# Reshaping a nanobody against UBX domain-containing protein 4

Our target was UBX domain-containing protein 4, possibly just one domain of it: MGHHHHHHMSTVARIQFRLPDGSSFTNQFPSDAPLEEARQFAAQTVGNTYGNFSLATMFPRREFTKEDYKKKLLDLELAPSASVVLLPAG

The binder began as this nanobody: QVQLQESGGGLVQAGGSLRLSCAASGSISSFNPITWYRQAPGKQREWVATMDSDGDEIYASSVEGRFTLSRDNAKNTVYLQMNSLKPEDTAVYYCNLVTSQGIYWGQGTQVTVSS

The predicted pose of the binder on its target:
């Protein structure tokens, strides 16, 4: 790292997904990816287990709205790392 | 019941363009999102883009700026315009609709991008 400044590089967001069963998994995304990309990764990982789940942060607790899924992970303050929880529908 | 049919796939050289169609039949509400996924051999299915019920478009970072969704409401059809295609875009492309009554997939259309 330090011998050069690369072209402006997108940073990464390392996201931990906490599941209702107490397990978790982690993945990295471009920090300029939309939140929907992270949600879609989680959906592929868990299959149909939790239905059409939403995502939330815990501290402060904030359930992401429809409009948030279009926003970049960086703009939602989820970069360089964050934890989110999967909230099953209903 | 809903049936989805993809079309428009084919073989194209890198840098080229293709337009995919996803036509829906049966009882469908324009308020249901239509999503494109793709799957390359030996890989997990990957999310590509979604047109939500309001007509807003969300793209995976790997295709943003190159792929564009559009919709013809009269025909219940969503289009995926794919420009600046790369070999890594090679996959079977599927459209998907999730409703309260079920999850519907098309049979897929093959896109092959040669270098």
């Amino acid at each position: 790292m330090g011998h050069h400044h690369h072209h402006h590089m997108s940073t990464v967001a390392r996201i931990q997904f906490r599941l209702p069963d107490g397990s978790s998994f982690t993945n990295q995304f471009p920090s300029d990816a939309p939140l929907e990309e992270a949600r879609q990764f989680a959906a592929q990982t868990v299959g149909n287990t939790y239905g059409n789940f939403s995502l939330a942060t815990m501290f402060p607790r904030r359930e992401f709205t429809k409009e948030d899924y279009k926003k970049k992970l960086l703009d939602l303050e989820l970069a360089p790392s964050a934890s989110v929880v999967l909230l099953p529908a209903g | 019941q809903v049936q989805l049919q993809e079309s428009g796939g084919g073989l194209v050289q890198a840098g080229g363009s293709l337009r995919l169609s996803c036509a829906a039949s049966g009882s469908i509400s324009s308020f249901n999102p239509i999503t494109w996924y793709r799957q390359a051999p030996g890989k997990q299915r990957e999310w590509v883009a979604t047109m939500d019920s309001d007509g807003d478009e969300i793209y995976a970072s790997s295709v943003e700026g190159r792929f564009t969704l559009s919709r013809d409401n009269a025909k219940n059809t969503v289009y995926l315009q794919m420009n600046s295609l790369k070999p890594e875009d090679t996959a079977v492309y599927y459209c998907n609709l999730v409703t309260s009554q079920g999850i519907y997939w098309g049979q897929g259309t093959q896109v092959t991008v040669s270098s």

The site lay mainly on the target's helices, from E36 to Q44 and from K66 to K70, with loop residues such as P34, G47, N48 and N52 alongside. The nanobody's framework met the first stretch through Y37, W47 and S61, while its CDR2 loop faced the lysines K66 and K70. Numbering runs sequentially along each chain, without an antibody scheme, and every replacement is in the binder.

All structures and binding outcomes here came from computer prediction, and none was measured.

## D52→F

With phenylalanine at CDR2 position 52, the mutant was predicted to bind far worse than the starting design. The aspartate had formed a salt bridge with the target's K66, and the mutant could not be placed reliably on the target. A neutral ring cannot pair with lysine's charge, which may have mattered in this setting.

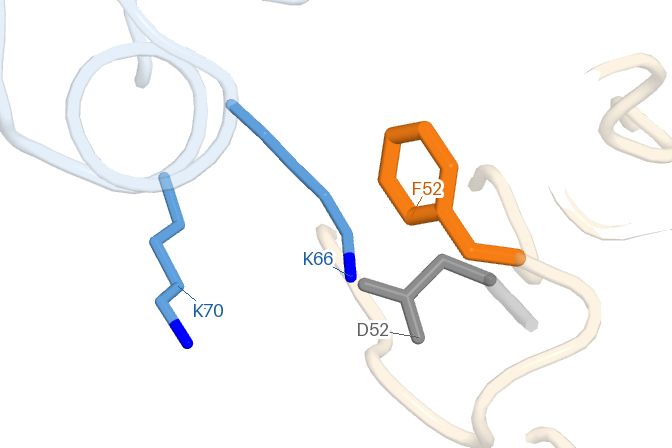
D52→F beside target K66 and K70, with the old side chain gray, the new one orange and target residues blue. Here and below, any dashes link polar atoms that lie close in one sampled model; the text counts only contacts that most of the models share.

## D56→W and I58→H

These two CDR2 replacements were strongly disfavored by the calculation. D56 had formed a salt bridge with the target's K70, though close to the like-charged E67, and I58 had rested against target P34, E36 and K70. No dependable pose emerged, and either replacement could have been responsible.

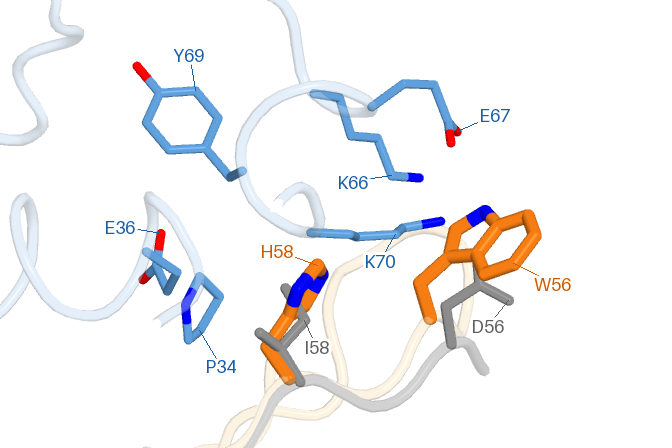
D56→W and I58→H laid onto the earlier pose, near target P34, E36, K66, E67, Y69 and K70.

## T50→H and D52→Q

Predicted affinity decreased sharply for this CDR2 mutant. T50 had only grazed the target's Q40, so histidine added bulk near the helix, while glutamine removed the charge that had paired with target K66. Both were plausible costs, but the uncertain model could not separate them.

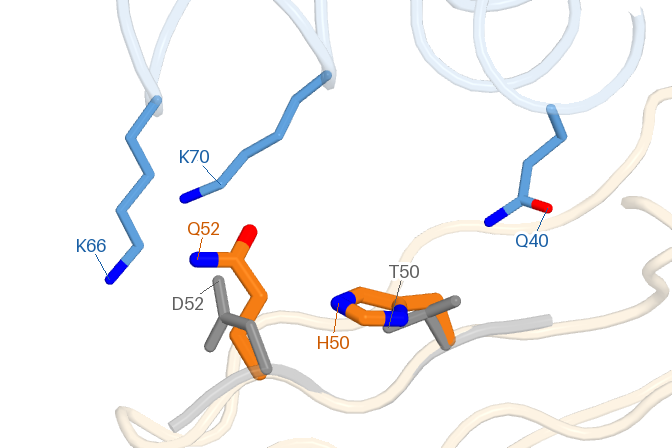
T50→H and D52→Q laid onto the earlier pose, with target Q40, K66 and K70.

## D52→Y and I58→W

Two aromatic replacements left predicted binding greatly reduced. Tyrosine gave up the salt bridge to target K66, and tryptophan put a much larger group where isoleucine had met target P34, E36 and K70. Without a trustworthy pose, we could not tell how either ring sat.

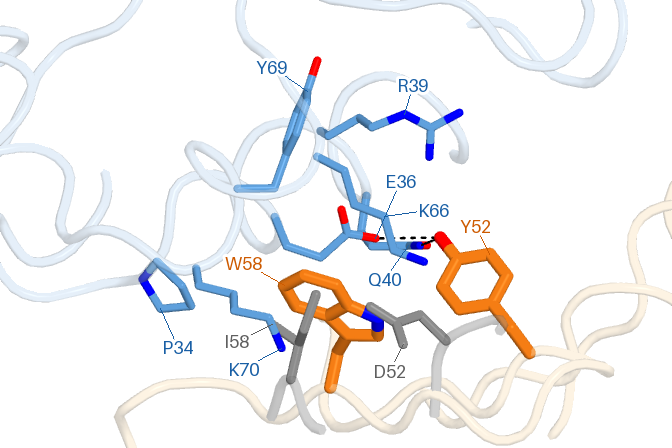
D52→Y and I58→W among target P34, E36, R39, Q40, K66, Y69 and K70.

## D56→E

Lengthening this acid by one carbon decreased predicted affinity. Glutamate kept both the packing and the salt bridge with the target's K70, and it no longer sat close to target E67. On paper that looked helpful, so the contacts did not explain the decline.

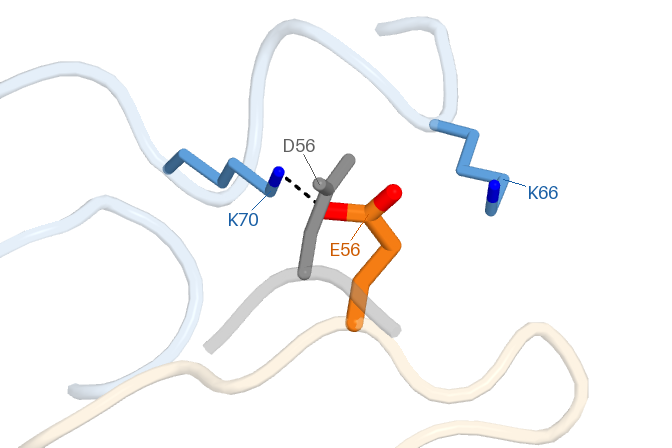
D56→E next to target K66 and K70.

## D56→Y and I58→Q

This mutant was predicted to bind much worse, and the starting design remained the running best. It exchanged the acid that paired with target K70 for a ring, and the hydrophobic isoleucine beside target P34 for a polar amide. Its placement was too uncertain to show which change hurt.

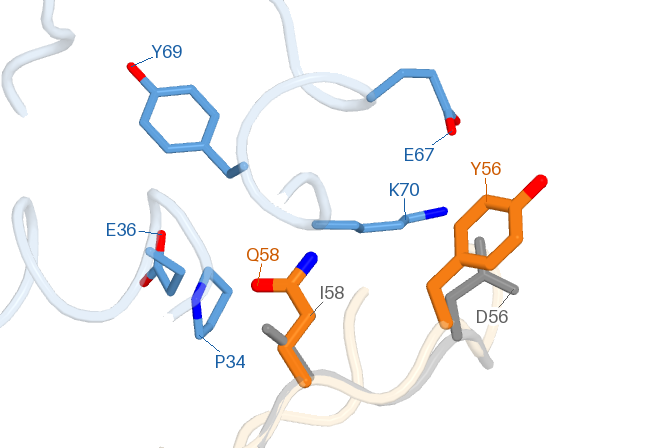
D56→Y and I58→Q laid onto the earlier pose, with target P34, E36, E67, Y69 and K70.

## T50→S and I58→Y

The calculation favored this pair, which became the running best. Serine, like threonine before it, only brushed the target's Q40. Tyrosine kept isoleucine's contacts with target E36 and K70 and traded P34 for Y69. A flat ring can lie along the carbon portions of long charged side chains, which probably suited this patch.

The neighbors shifted too. Binder D56 moved its salt bridge from target K70 to K66 and escaped E67, and binder Y37 came to rest against target Q44. Position 58 showed the more visible change, but neither replacement was tested alone.

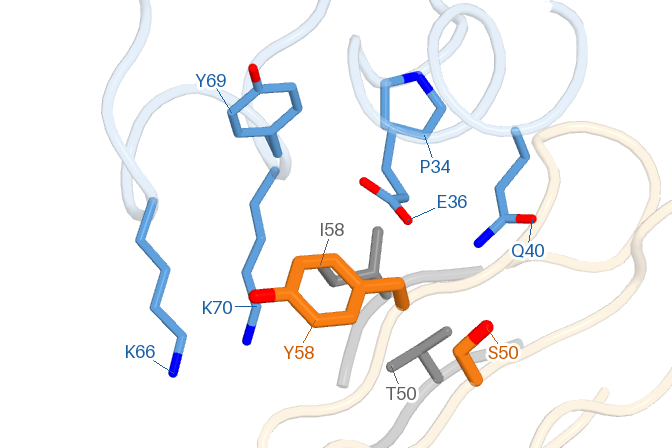
T50→S and I58→Y with target P34, E36, Q40, K66, Y69 and K70.

## D52→W and D56→W

Predicted affinity increased with two tryptophans, and both were carried forward. Each aspartate gave up a salt bridge to the target's K66. In exchange, W52 hydrogen-bonded to target E36 and lay against E36, R39 and N52, while W56 spread over target K66, E67 and K70. Binder S50 now touched and hydrogen-bonded to target E36, and the binder's N32 gained a backbone hydrogen bond to target N52, although binder S61 lost its packing with target A33 and a backbone bond to E37.

Tryptophan offers a broad surface and a ring NH that can donate to a carboxylate, which together may have outweighed the lost charges. Recall that W56 had fared badly alongside H58, as had other rings at 52 in the starting design. The surrounding residues probably mattered as well as the ring.

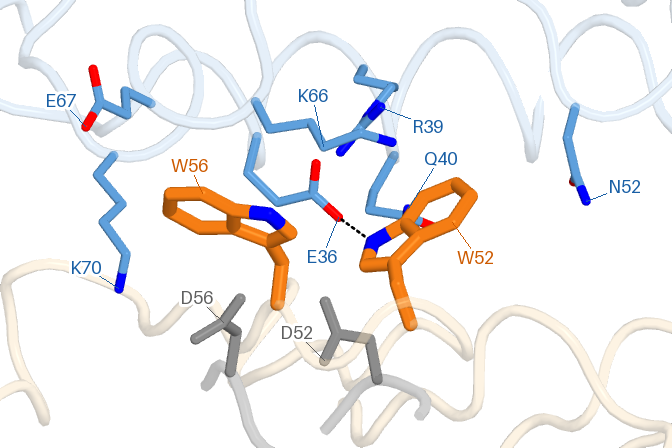
D52→W and D56→W with target E36, R39, Q40, N52, K66, E67 and K70.

## S50→K and V98→H

Against the new running best, this mutant was heavily disfavored by the calculation. S50 had hydrogen-bonded to target E36, while V98, in CDR3, had scarcely reached target N48 and N52. Lysine might seem a natural partner for E36, yet no credible pose was found. It may have been too long for the space, or the histidine may have been at fault.

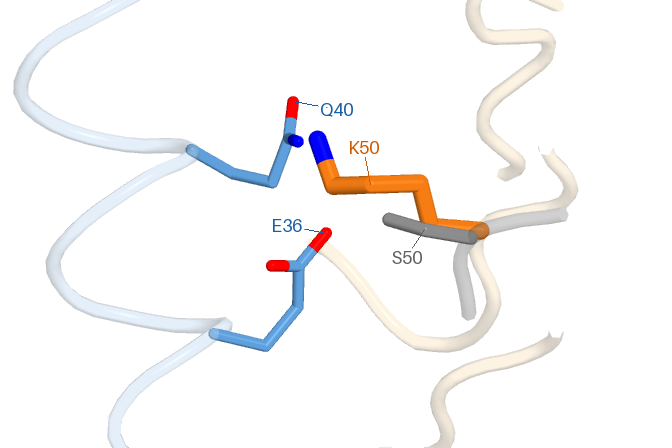
S50→K laid onto the earlier pose, with target E36 and Q40.

## E57→T

This single CDR2 replacement greatly reduced predicted binding. Position 57 held the target's K70 through a backbone hydrogen bond, which threonine kept, and binder S50 even gained a hydrogen bond to target Q40. The contacts left this result unexplained.

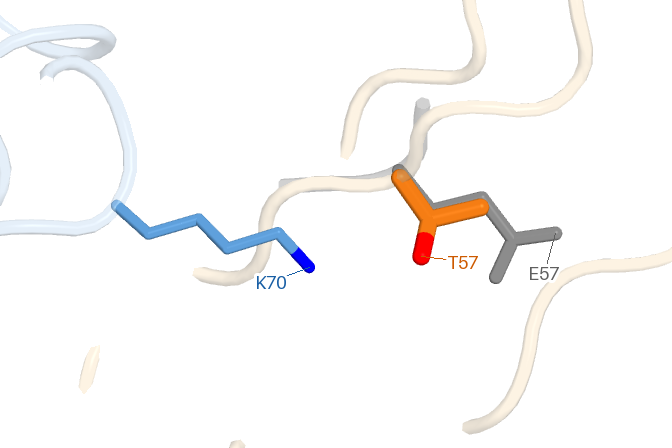
E57→T beside target K70.

## Y58→F and Y59→K

Predicted affinity decreased steeply when these adjacent tyrosines were replaced. In the running best, Y58 lay against target E36, Y69 and K70 and hydrogen-bonded to the backbone of K66, whereas Y59 only skimmed target P34. Phenylalanine lacks the hydroxyl that probably made that bond, but with a second replacement and no reliable pose, this explanation stayed tentative.

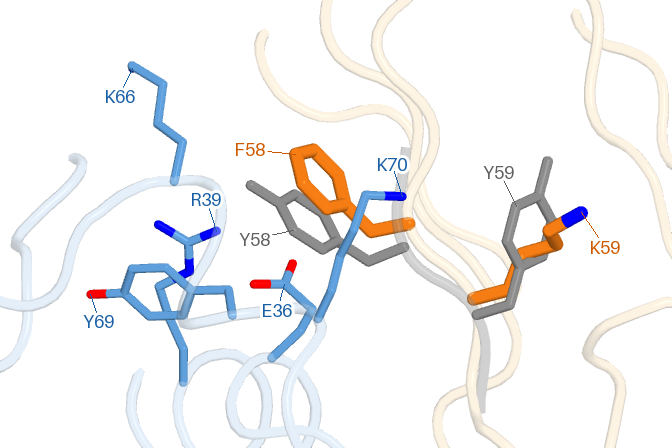
Y58→F and Y59→K laid onto the earlier pose, with target E36, R39, K66, Y69 and K70.

## T35→S and Y59→N

Here the mutant was predicted to bind far worse. T35, in CDR1, had made only glancing contact with target Q40, as Y59 had with P34, and the mutant's docking was uncertain. Such light contacts did not account for the loss; perhaps these residues supported the nanobody's own shape.

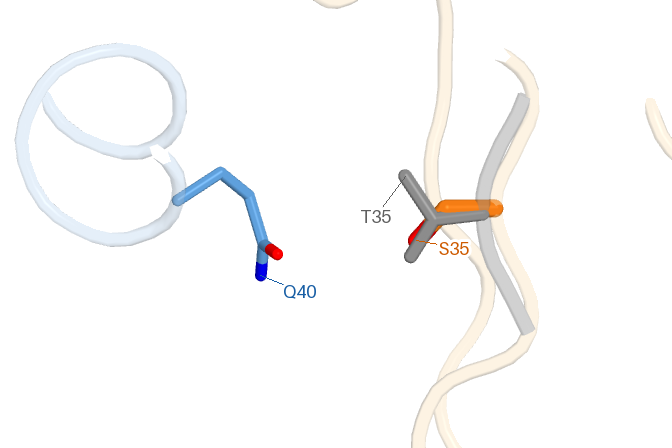
T35→S laid onto the earlier pose, near target Q40.

## V98→I

One extra carbon in CDR3 improved predicted binding, and this mutant became the running best. Valine had hardly reached target N48 and N52, but isoleucine settled against A43, Q44, G47 and N48, where the target's helix gives way to a loop. It seemed to fill space that valine had left open.

Binder N96 also gained a hydrogen bond to target Q44. Binder I103 lost contact with target G47, and binder E57 lost its backbone bond to target K70, so that bond appeared dispensable.

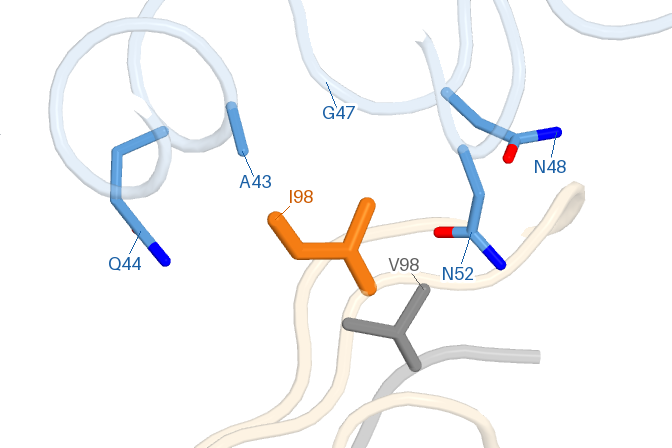
V98→I with target A43, Q44, G47, N48 and N52.

## T35→E and Y58→Q

The calculation strongly disfavored this combination. Glutamine removed the ring that had covered target E36, Y69 and K70. Glutamate brought a negative charge close to target Q40, on a helix that already carried E36 and E37. Either could have hurt, and the model gave no firm placement.

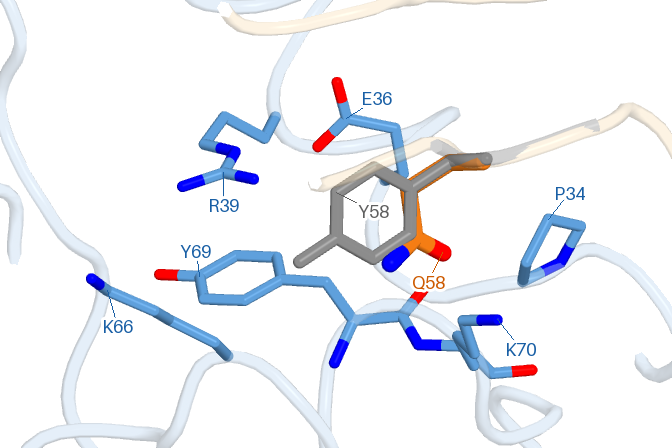
Y58→Q laid onto the earlier pose, with target P34, E36, R39, K66, Y69 and K70.

## Y59→R and I98→E

With these two charged replacements, predicted binding was much reduced. Y59 had been peripheral, near target P34, but I98 had fitted against the uncharged stretch from target A43 to N48. A carboxylate there would probably lose water without finding a countercharge, though the unresolved pose left the arginine under suspicion too.

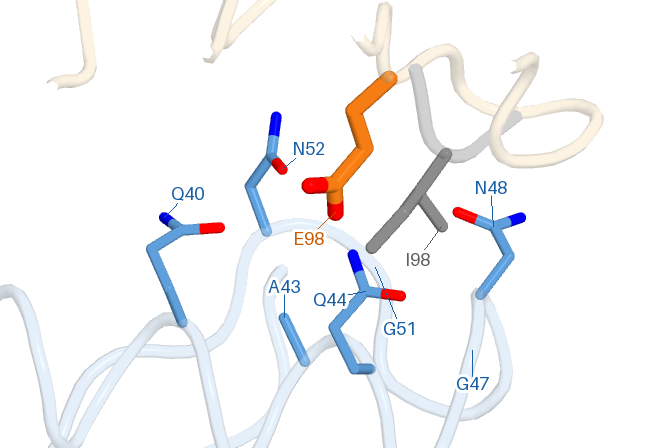
I98→E laid onto the earlier pose, with target Q40, A43, Q44, G47, N48, G51 and N52.

## Y58→H and S100→N

A large decrease in predicted affinity followed this pair. Histidine's smaller ring might not span target E36, Y69 and K70 while reaching the backbone of K66 as tyrosine had. S100, in CDR3, had been just within reach of target N48. The complex was modelled too uncertainly to apportion the loss.

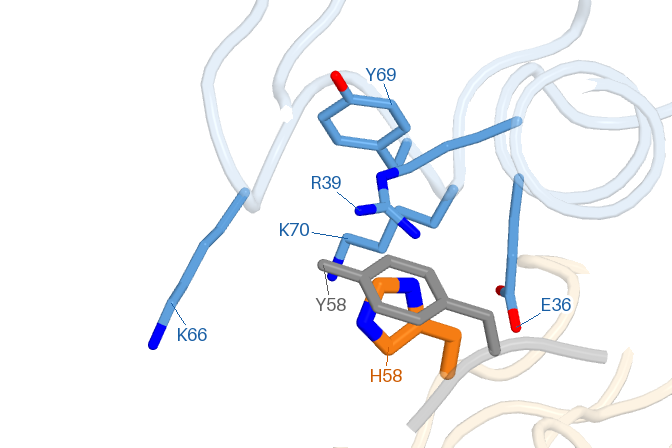
Y58→H with target E36, R39, K66, Y69 and K70.

## Y59→W and N96→D

This mutant was predicted to bind much worse than the running best. N96, in CDR3, had hydrogen-bonded to target Q44, and aspartate has a similar shape but is charged and lacks the amide's donor. Tryptophan enlarged a residue at the edge of target P34. No convincing pose remained to distinguish those effects.

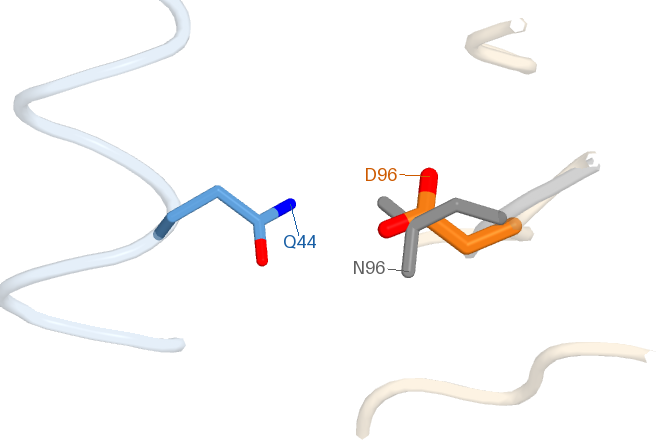
N96→D laid onto the earlier pose, beside target Q44.

## Y58→T and I98→L

Predicted binding was sharply reduced by these replacements, which disturbed two separate patches. Threonine was probably too short to reproduce tyrosine's contacts with target E36, Y69 and K70. Leucine kept isoleucine's size but moved the branch facing target A43 through N48. With no secure pose and both changes together, leucine's own effect remained unknown.

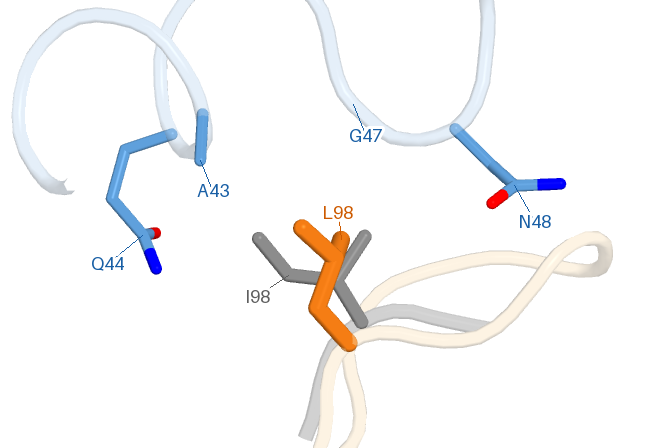
I98→L laid onto the earlier pose, with target A43, Q44, G47 and N48.

## P33→K and T35→S

Both replacements lay in CDR1, and together they were strongly disfavored by the calculation. P33 had lightly touched target Q40 and N52, and T35 had brushed Q40. Those contacts explained little, and the mutant could not be docked with confidence. Removing a rigid proline may have loosened the loop, though S35 had also appeared in an earlier disfavored mutant.

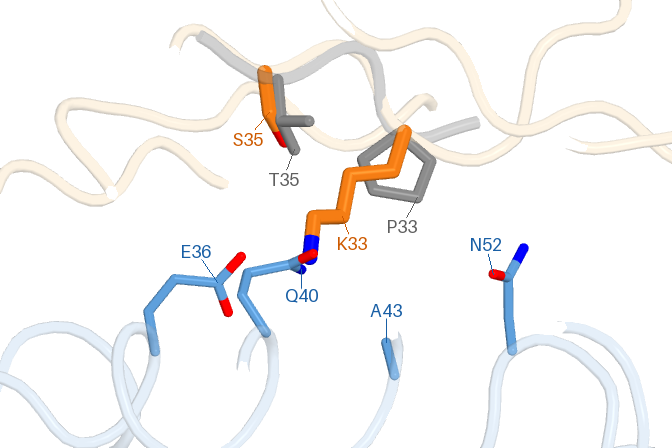
P33→K and T35→S laid onto the earlier pose, with target E36, Q40, A43 and N52.

## The final design and the target's preferences

The best design overall carried T50→S, D52→W, D56→W, I58→Y and V98→I: QVQLQESGGGLVQAGGSLRLSCAASGSISSFNPITWYRQAPGKQREWVASMWSDGWEYYASSVEGRFTLSRDNAKNTVYLQMNSLKPEDTAVYYCNLITSQGIYWGQGTQVTVSS

Its interface was modelled with confidence, and it was predicted to bind far better than the starting nanobody.

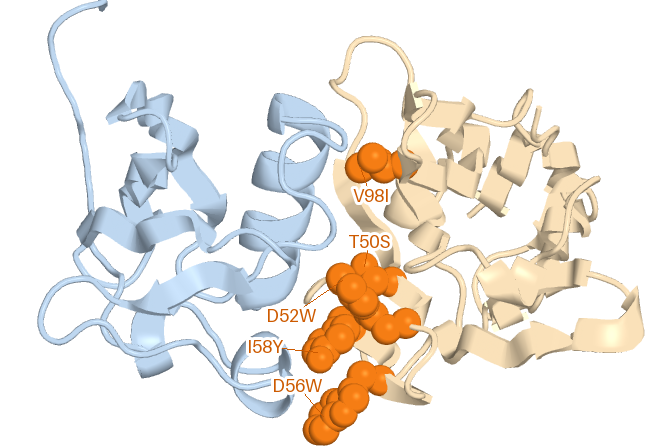
The whole final complex, with the target pale blue, the binder pale orange and side chains that differ from the start as orange spheres.

The predictions favored broad aromatic surfaces in CDR2, able to hydrogen-bond as well as pack. That meant tryptophan at 52 against target E36, R39 and N52, tryptophan at 56 over target K66, E67 and K70, and tyrosine at 58 against target E36, Y69 and K70. These arrived in paired replacements and are best treated as a set, together with a small hydroxyl side chain at 50 for target E36. Binder D54 retained a salt bridge to target K66.

In CDR3, the calculation favored isoleucine at 98, the only gain traced to a single replacement. Binder N96, Y37 and W105 gathered around target Q44, and the framework's W47 covered target P34, E36, E37 and Q40.

The clearest things to avoid were E57→T and, in the starting background, D52→F and D56→E. Mutants that replaced Y58, Y59 or T35, or put histidine or lysine at 50, were all disfavored too, though always with a second change. Overall, the predictions favored close-fitting rings over the target's charged side chains, one retained acid for its K66, and a branched hydrophobic side chain where its helix meets the loop.